# A nanobody against the strand face of transglutaminase 2

Transglutaminase 2 is a calcium-dependent enzyme that cross-links proteins. The site lay mostly on its strands, with some adjoining loops, and mixed hydrophobic side chains with charged ones.

The target segment: MAEELVLERCDLELEANGRDHHTADLCQQKLVVRRGQPFRLTLHFEGRNYEASVDSLTFSVVTGPAPSKEAGTKARFPLSDAMEQGAWTASVVDQQDSALSLQLSAPAHAPIGLYRLSLEVSTGYQGSSFVLGHFTLLFNSWCPEWRQ

The starting nanobody: EVQLVESGGGLVEAGGSLRLSCVASGLTFDILAMAWFRQVPGQEREFVSHINVDFGTTYYADSVKGRFTISRDNAKNAMYLQMNELKPDDTAVYYCAAPTTFSRYPYDPESYDFWGQGTQVTVSS

Predicted starting complex, target first:
């Protein structure tokens, strides 16, 4: 039976995402990303490393209150090699020892606003879940930086 | 800015039951989980139970497993602790707590940003 995968830290990659999404000036120390464009997330595990043959990772998001009109909407999506149009996706970009670098993407129609991000880990019979943090989702017409 | 308010404490005989409630208000979307801790005067706060907000995954201290059940009502932003088969050793002030950042240590009080004022539970022999 494989050892349980233990999440030590989740890095929302604020600097990289802020640069890639042109949102560094919008919200200090908060993750702000544009829908339809991948953003980065790095998971740091303790003890042992992620192994695709034995570990399953599933992400989920819940929309928050204003400005989203669709507060409370949930989406659940697995870590997968396939990048599917029109859906939330998560895929591996790189893995170095205990660090697993991922990219996530919101579908073009996802409501703008605040989201809470969570992770479900399954290894054999064992499962655990973690609420990782928050991010704000924008589209280009709202971001001042697109005018520059 | 989250406020946590506990209720449901009281005096009960050993073997009895109590149900504690904690209601969160304010920026409640910011919290990632809710937890119960307890403290006897002169001692450090002791972890009792933890539930995350989205999956409902639960954790319990060994001393309460099988006797206590944590649950959450997302619509009411409320958390409950059903305490059965109470023992005199369960006598303490029970605190509700909530974090806003991820931590792998749900049993560590330093992982929690917001705390209630506490509710007294007294179990007589």
């Amino acid at each position: 039976m494989a050892e349980e995968l233990v999440l030590e830290r989740c890095d929302l990659e604020l600097e990289a995402n802020g640069r890639d999404h042109h949102t560094a000036d919008l919200c200090q120390q908060k993750l702000v990303v544009r829908r339809g464009q991948p953003f980065r997330l790095t998971l740091h595990f303790e003890g042992r490393n992620y192994e695709a043959s034995v570990d399953s990772l599933t992400f989920s998001v819940v929309t928050g209150p204003a400005p989203s009109k669709e507060a409370g909407t949930k989406a659940r999506f697995p870590l997968s090699d396939a990048m599917e149009q029109g859906a939330w996706t998560a895929s591996v970009v790189d893995q170095q020892d205990s660090a697993l670098s991922l990219q996530l993407s919101a579908p073009a129609h996802a409501p703008i606003g605040l989201y809470r991000l969570s992770l479900e880990v399954s290894t054999g019979y064992q499962g655990s879940s973690f609420v990782l943090g928050h991010f704000t989702l924008l589209f280009n017409s709202w971001c001042p930086e697109w005018r520059q | 800015e989250v406020q946590l308010v506990e209720s449901g404490g009281g005096l009960v005989e050993a073997g009895g039951s109590l149900r504690l409630s904690c209601v969160a208000s304010g920026l409640t979307f910011d919290i990632l989980a809710m937890a119960w801790f307890r403290q006897v005067p002169g001692q450090e706060r002791e972890f009792v139970s933890h539930i995350n907000v989205d999956f409902g995954t639960t954790y319990y201290a060994d001393s309460v497993k099988g006797r206590f059940t944590i649950s959450r009502d997302n619509a009411k932003n409320a958390m409950y602790l059903q305490m059965n088969e109470l023992k005199p050793d369960d006598t303490a002030v029970y605190y509700c707590a909530a974090p806003t950042t991820f931590s792998r240590y749900p049993y560590d009080p330093e992982s929690y940003d917001f705390w209630g004022q506490g509710t007294q539970v007294t179990v007589s022999s």

Numbering is sequential along each chain, with no antibody scheme applied. All structures and outcomes here were computed, and none was confirmed by experiment.

At the start, the binder's CDR1 laid Phe29 against the target's Val62 to Pro65, Leu114 to Arg116 and His134. In CDR2, Asp54 paired with target Arg116, and Phe55 covered target Ser118, Glu120 and Ser129. CDR3 set Phe102 against target Leu7, Arg9, Phe130 and Leu132, while Arg104 formed a salt bridge with target Glu46.

## The CDR1 edge

Variant p.Asp30Leu + p.Leu32Ile behaved as an improved binder in the prediction. Asp30 had only grazed the target's His134, and leucine brushed Leu114 as well. Position 32 gave up target Arg116 and Gly133 but kept Val131, which the binder's Asp54 now also touched. Removing a charge beside a hydrophobic residue may have helped, though neither swap was isolated. Both were carried forward.

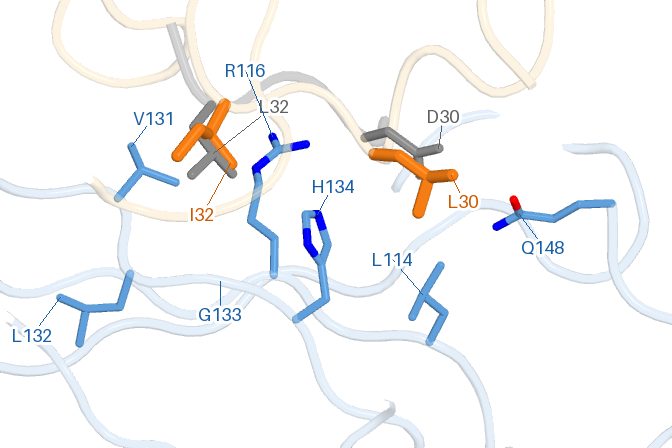
The p.Asp30Leu + p.Leu32Ile swaps near target Leu114, Val131 and His134, with old side chains gray, new ones orange and target residues blue. These views use one predicted model apiece and draw its polar contacts as dashes; the discussion ignores those that don't recur across predictions.

## CDR2, CDR3 and the strand face

Probably, p.Val53Phe + p.Phe102Tyr left the binder holding the target far less tightly. Val53 had rested on the target's Arg116, and Phe102 on its largely hydrophobic patch around Phe130 and Leu132. The variant had no reliable pose, so crowding by the new ring at 53 was only a possible explanation.

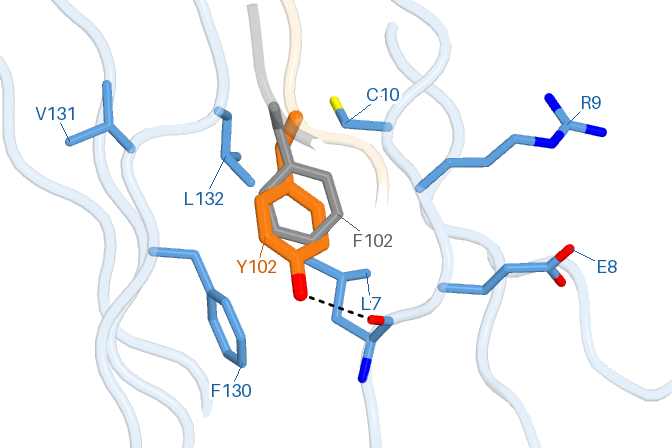
The p.Phe102Tyr swap beside target Leu7, Arg9, Phe130 and Leu132.

The predicted outcome of p.Phe55Asn + p.Phe102Ile for engagement of the target was a large loss. By now Phe55 spanned the target's Ser118, Glu120 and Ser129 to Val131. The swaps removed two broad rings, leaving a small amide and a branched aliphatic group that presumably covered less surface. No dependable complex emerged.

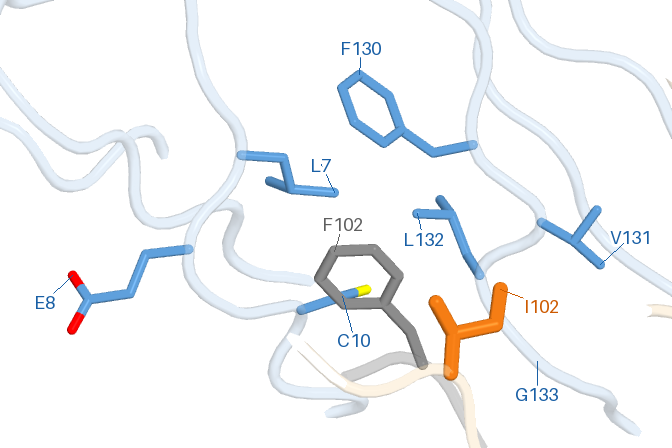
The p.Phe102Ile swap, laid onto the earlier pose, near target Leu7, Phe130 and Leu132.

The thing to know about p.Ile32Val + p.Phe102Glu is that it sharply weakened the modelled interaction. Valine shortened the side chain that had met target Val131, while glutamate put a charge where a ring had lain among the target's leucines. Burying a carboxylate is costly, so I suspected the glutamate, but the model could not place this binder convincingly.

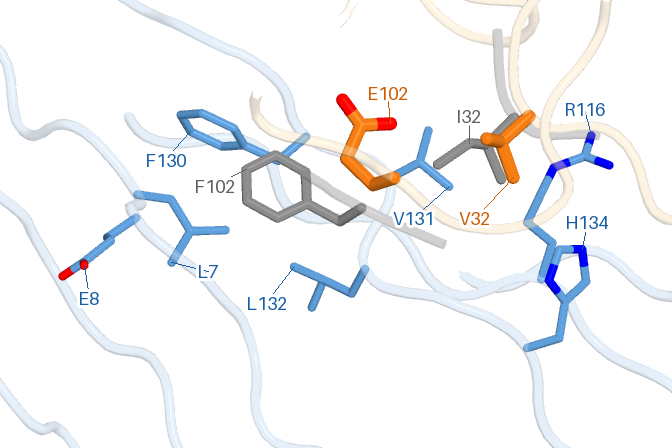
The p.Ile32Val + p.Phe102Glu swaps with target Leu7, Phe130, Val131 and Leu132.

Variant p.Phe55Leu + p.Phe102Tyr was predicted to be a badly compromised binder. Both swaps looked conservative, yet the pose became uncertain. Leucine kept position 55 hydrophobic but lacked the flat face that had lain across the target's strands, and tyrosine added a hydroxyl near target Leu7. Either could have contributed.

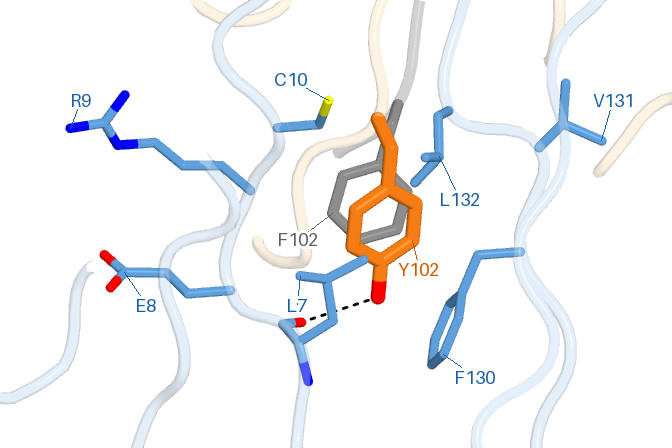
The p.Phe102Tyr swap among target Leu7 to Cys10 and Phe130 to Leu132.

In the model, p.Asp54Ser + p.Phe102Glu left the binder gripping far less tightly. Asp54 had supplied a salt bridge to target Arg116 and a hydrogen bond to Ser118; serine could not replace the charge pairing. With the ring at 102 also gone and no trustworthy pose, the two costs could not be separated.

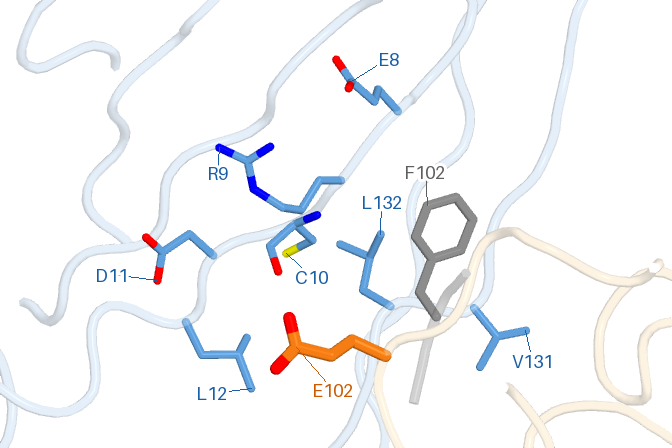
The p.Phe102Glu swap, laid onto the earlier pose, near target Glu8, Arg9 and Leu132.

## CDR3 and its surroundings

The computed outcome of p.Pro106Tyr + p.Asp113Gln was an improvement. Neither position touched the target steadily, before or after, although the binder's Arg104 now packed against target Glu46 in addition to pairing with it. Replacing a proline and a charge may have let CDR3 settle differently, but the contacts did not establish why it helped. Both swaps joined the best design so far.

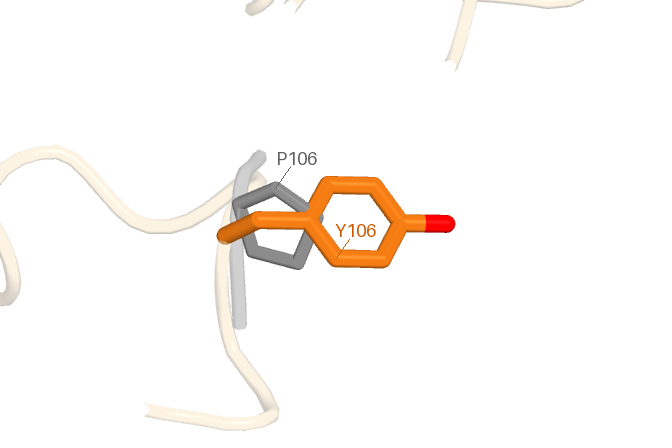
The p.Pro106Tyr swap, with no target residue near enough to be drawn.

What stood out about p.Phe102Ile + p.Arg104Trp was a much weaker predicted interaction. The pose shifted. Phe102 had both packed on target Leu132 and shared a backbone hydrogen bond with it, whereas Ile102 lay at target Leu12 and Leu14. Trp104 found target Leu7, Cys10 and the Leu132 backbone, but gave up the Glu46 salt bridge. The binder's Phe29 also lost target Val62, and its Val53 lost Arg116. The new contacts apparently did not repay the old ones.

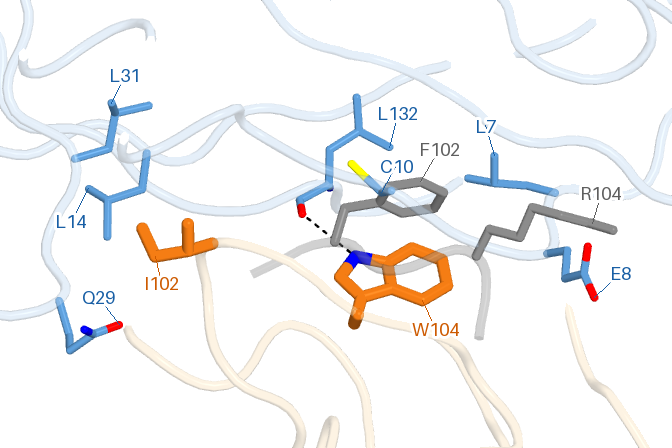
The p.Phe102Ile + p.Arg104Trp swaps near target Leu7, Cys10 and Leu14, with the old binder laid onto the new pose.

Variant p.Leu30Asp + p.Pro99Ile behaved as a far poorer binder in the calculation, with no credible pose. Aspartate restored a charge where leucine had brushed the target's Leu114 and His134. Pro99 had made no lasting target contact, so any effect there was presumably on the shape of CDR3.

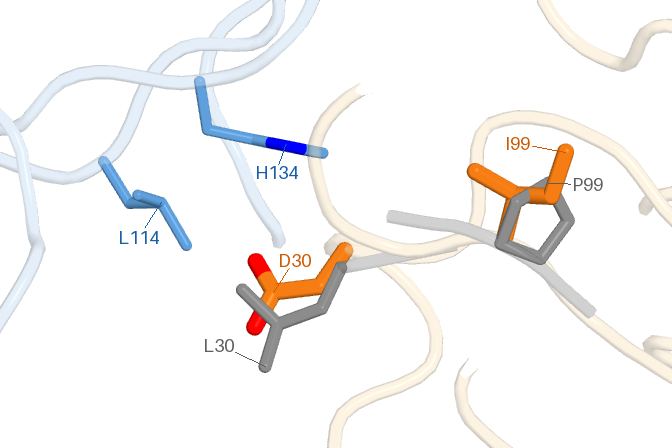
The p.Leu30Asp + p.Pro99Ile swaps, laid onto the earlier pose, with target Leu114 and His134.

Probably, p.Phe102Tyr + p.Tyr106Gly left the binder attached less tightly, though the drop was milder. Tyr102 kept all the phenylalanine's partners and added a hydrogen bond to the backbone of target Leu7, while the binder's Arg104 gained contacts with target Val6 and Glu8. Tyrosine could therefore fit here. Gly106 stayed off the target and may have loosened the loop, but the contacts did not explain the loss.

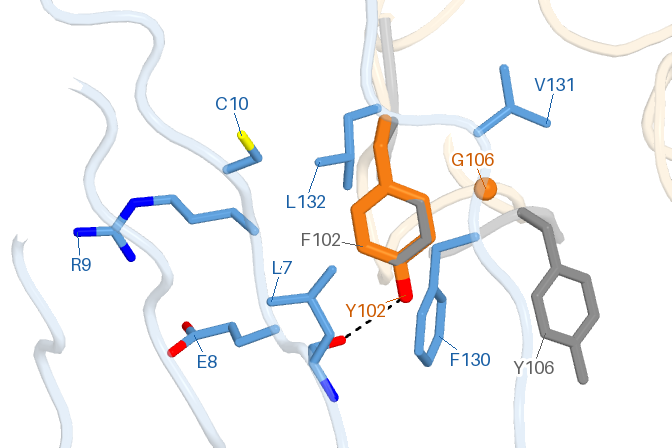
The p.Phe102Tyr + p.Tyr106Gly swaps with target Leu7, Arg9, Phe130 and Leu132.

## CDR1 and the surface around target Arg116

For p.Phe29Leu + p.Leu30Met, the predicted outcome was a large loss of engagement. Leu29 kept the target's Thr63 and Leu114 to Arg116 but lost Val62, Gly64, Pro65 and His134, including the hydrogen bond to that histidine. Met30 packed more fully on target Leu114 and His134. Elsewhere CDR3 gained backbone hydrogen bonds, while the binder's Asn52 lost target Val131 and its Phe55 lost Glu120. I inferred that leucine was too small to stand in for the ring.

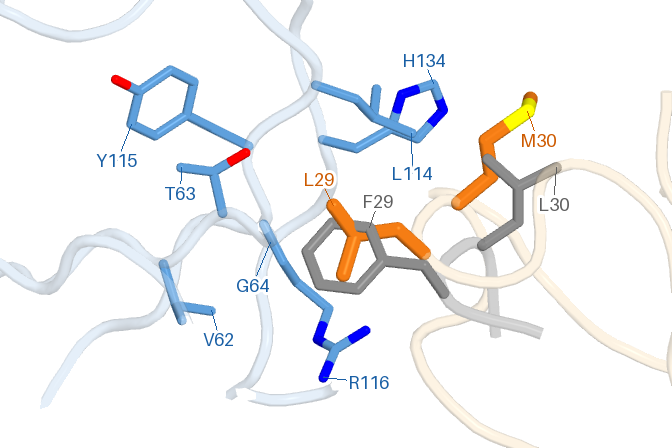
The p.Phe29Leu + p.Leu30Met swaps beside target Thr63, Leu114, Arg116 and His134.

The main point about p.Phe29Gln + p.Arg104Tyr is that it greatly weakened predicted binding. A flexible polar chain replaced the binder's most widely connected ring, and tyrosine could not form arginine's salt bridge with target Glu46. Both ends of the interface were altered, and no convincing pose remained.

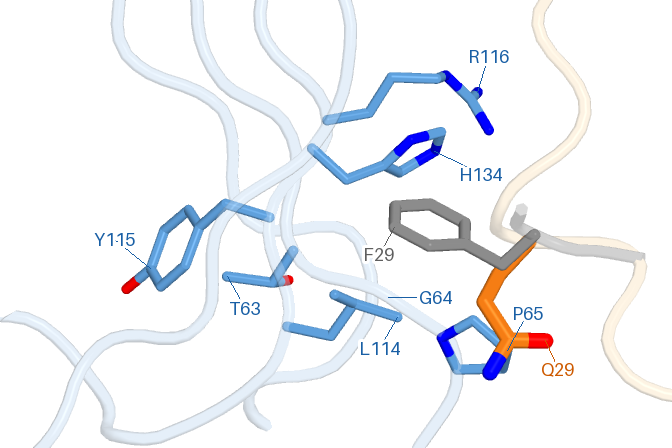
The p.Phe29Gln swap, laid onto the earlier pose, near target Thr63, Pro65, Arg116 and His134.

Variant p.Leu30Asp + p.Ile32Leu was modelled as a severely compromised binder, without a reliable placement. It undid the earlier CDR1 swaps, replacing the leucine near target Leu114 and the isoleucine on target Val131. The pair thus seemed to matter more than its modest contacts suggested, though the share of each remained unknown.

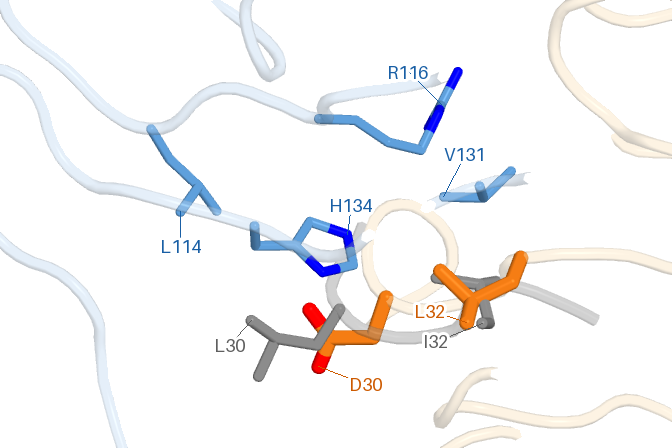
The p.Leu30Asp + p.Ile32Leu swaps with target Leu114, Arg116, Val131 and His134.

## The loops flanking target Phe130 to Leu132

By prediction, p.Thr101Pro + p.Phe102Tyr left the binder holding on far less tightly. Thr101 had only skimmed target Leu132, but it adjoined the backbone hydrogen bond from position 102 to that residue. Proline restricts the backbone and might have disturbed this geometry, although the pose was too uncertain to tell.

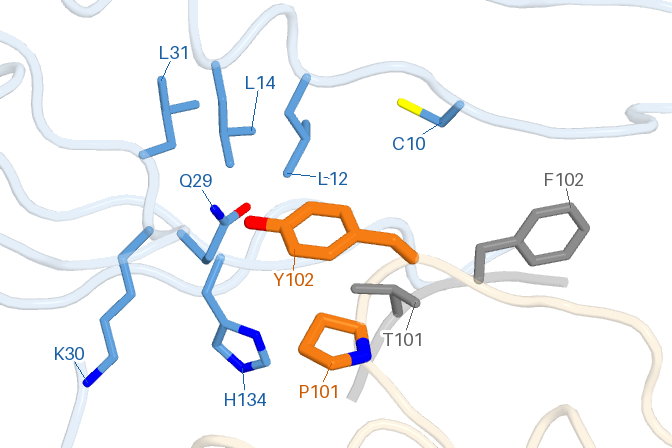
The p.Thr101Pro + p.Phe102Tyr swaps, laid onto the earlier pose, near target Cys10, Leu12 and Leu14.

The expected outcome of p.Phe55Asn + p.Thr101Val was a large loss. Asn55 held none of the ring's target contacts, and neighbouring Asn52 and Val53 lost target Val131 and Arg116. Val101 reached target Leu12, and the binder's Arg104 and Tyr105 hydrogen-bonded to target Glu8, apparently without compensating. This suggested that Phe55 helped seat CDR2 as a whole.

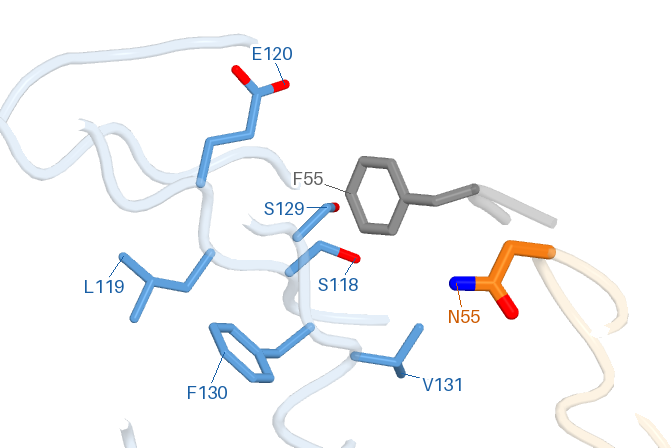
The p.Phe55Asn swap beside target Ser118, Glu120 and Ser129 to Val131.

## The whole interface

The best design overall carried p.Asp30Leu + p.Leu32Ile + p.Pro106Tyr + p.Asp113Gln. It was predicted to bind far better than the start, with moderate confidence in the modelled interface.

Its sequence: EVQLVESGGGLVEAGGSLRLSCVASGLTFLIIAMAWFRQVPGQEREFVSHINVDFGTTYYADSVKGRFTISRDNAKNAMYLQMNELKPDDTAVYYCAAPTTFSRYYYDPESYQFWGQGTQVTVSS

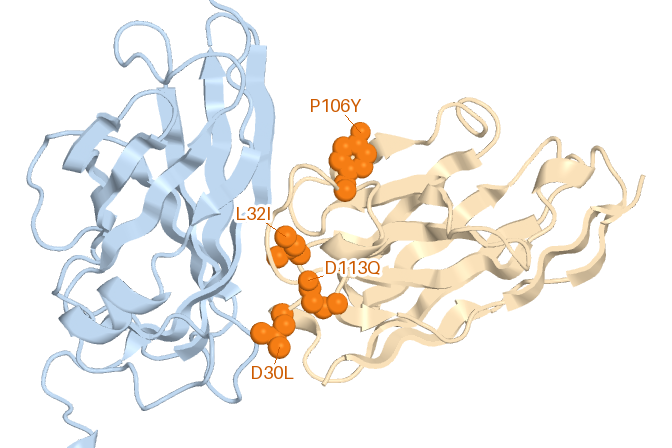
The whole final complex, with the target pale blue, the binder pale orange and side chains that differ from the start as orange spheres.

The predictions favored three phenylalanines on the binder: Phe29 between the target's Val62 to Pro65 stretch and His134, Phe55 across target Ser118 and Ser129 to Val131, and Phe102 on target Leu7, Phe130 and Leu132. They also favored keeping an acid at binder position 54 for target Arg116 and a base at 104 for target Glu46, with small Val53 and Asn52 supporting CDR2. The gains came around this core, from Leu30 with Ile32 at the edge and Tyr106 with Gln113 off the contact surface.

Designs that traded those rings for aliphatic or polar side chains, removed either salt bridge, restored Asp30 or put proline at 101 all fared much worse in the predictions. Tyrosine could fit at 102 but never appeared in an improved design. Since every swap came with a partner, these preferences rested on combinations and remained inferences for any single position.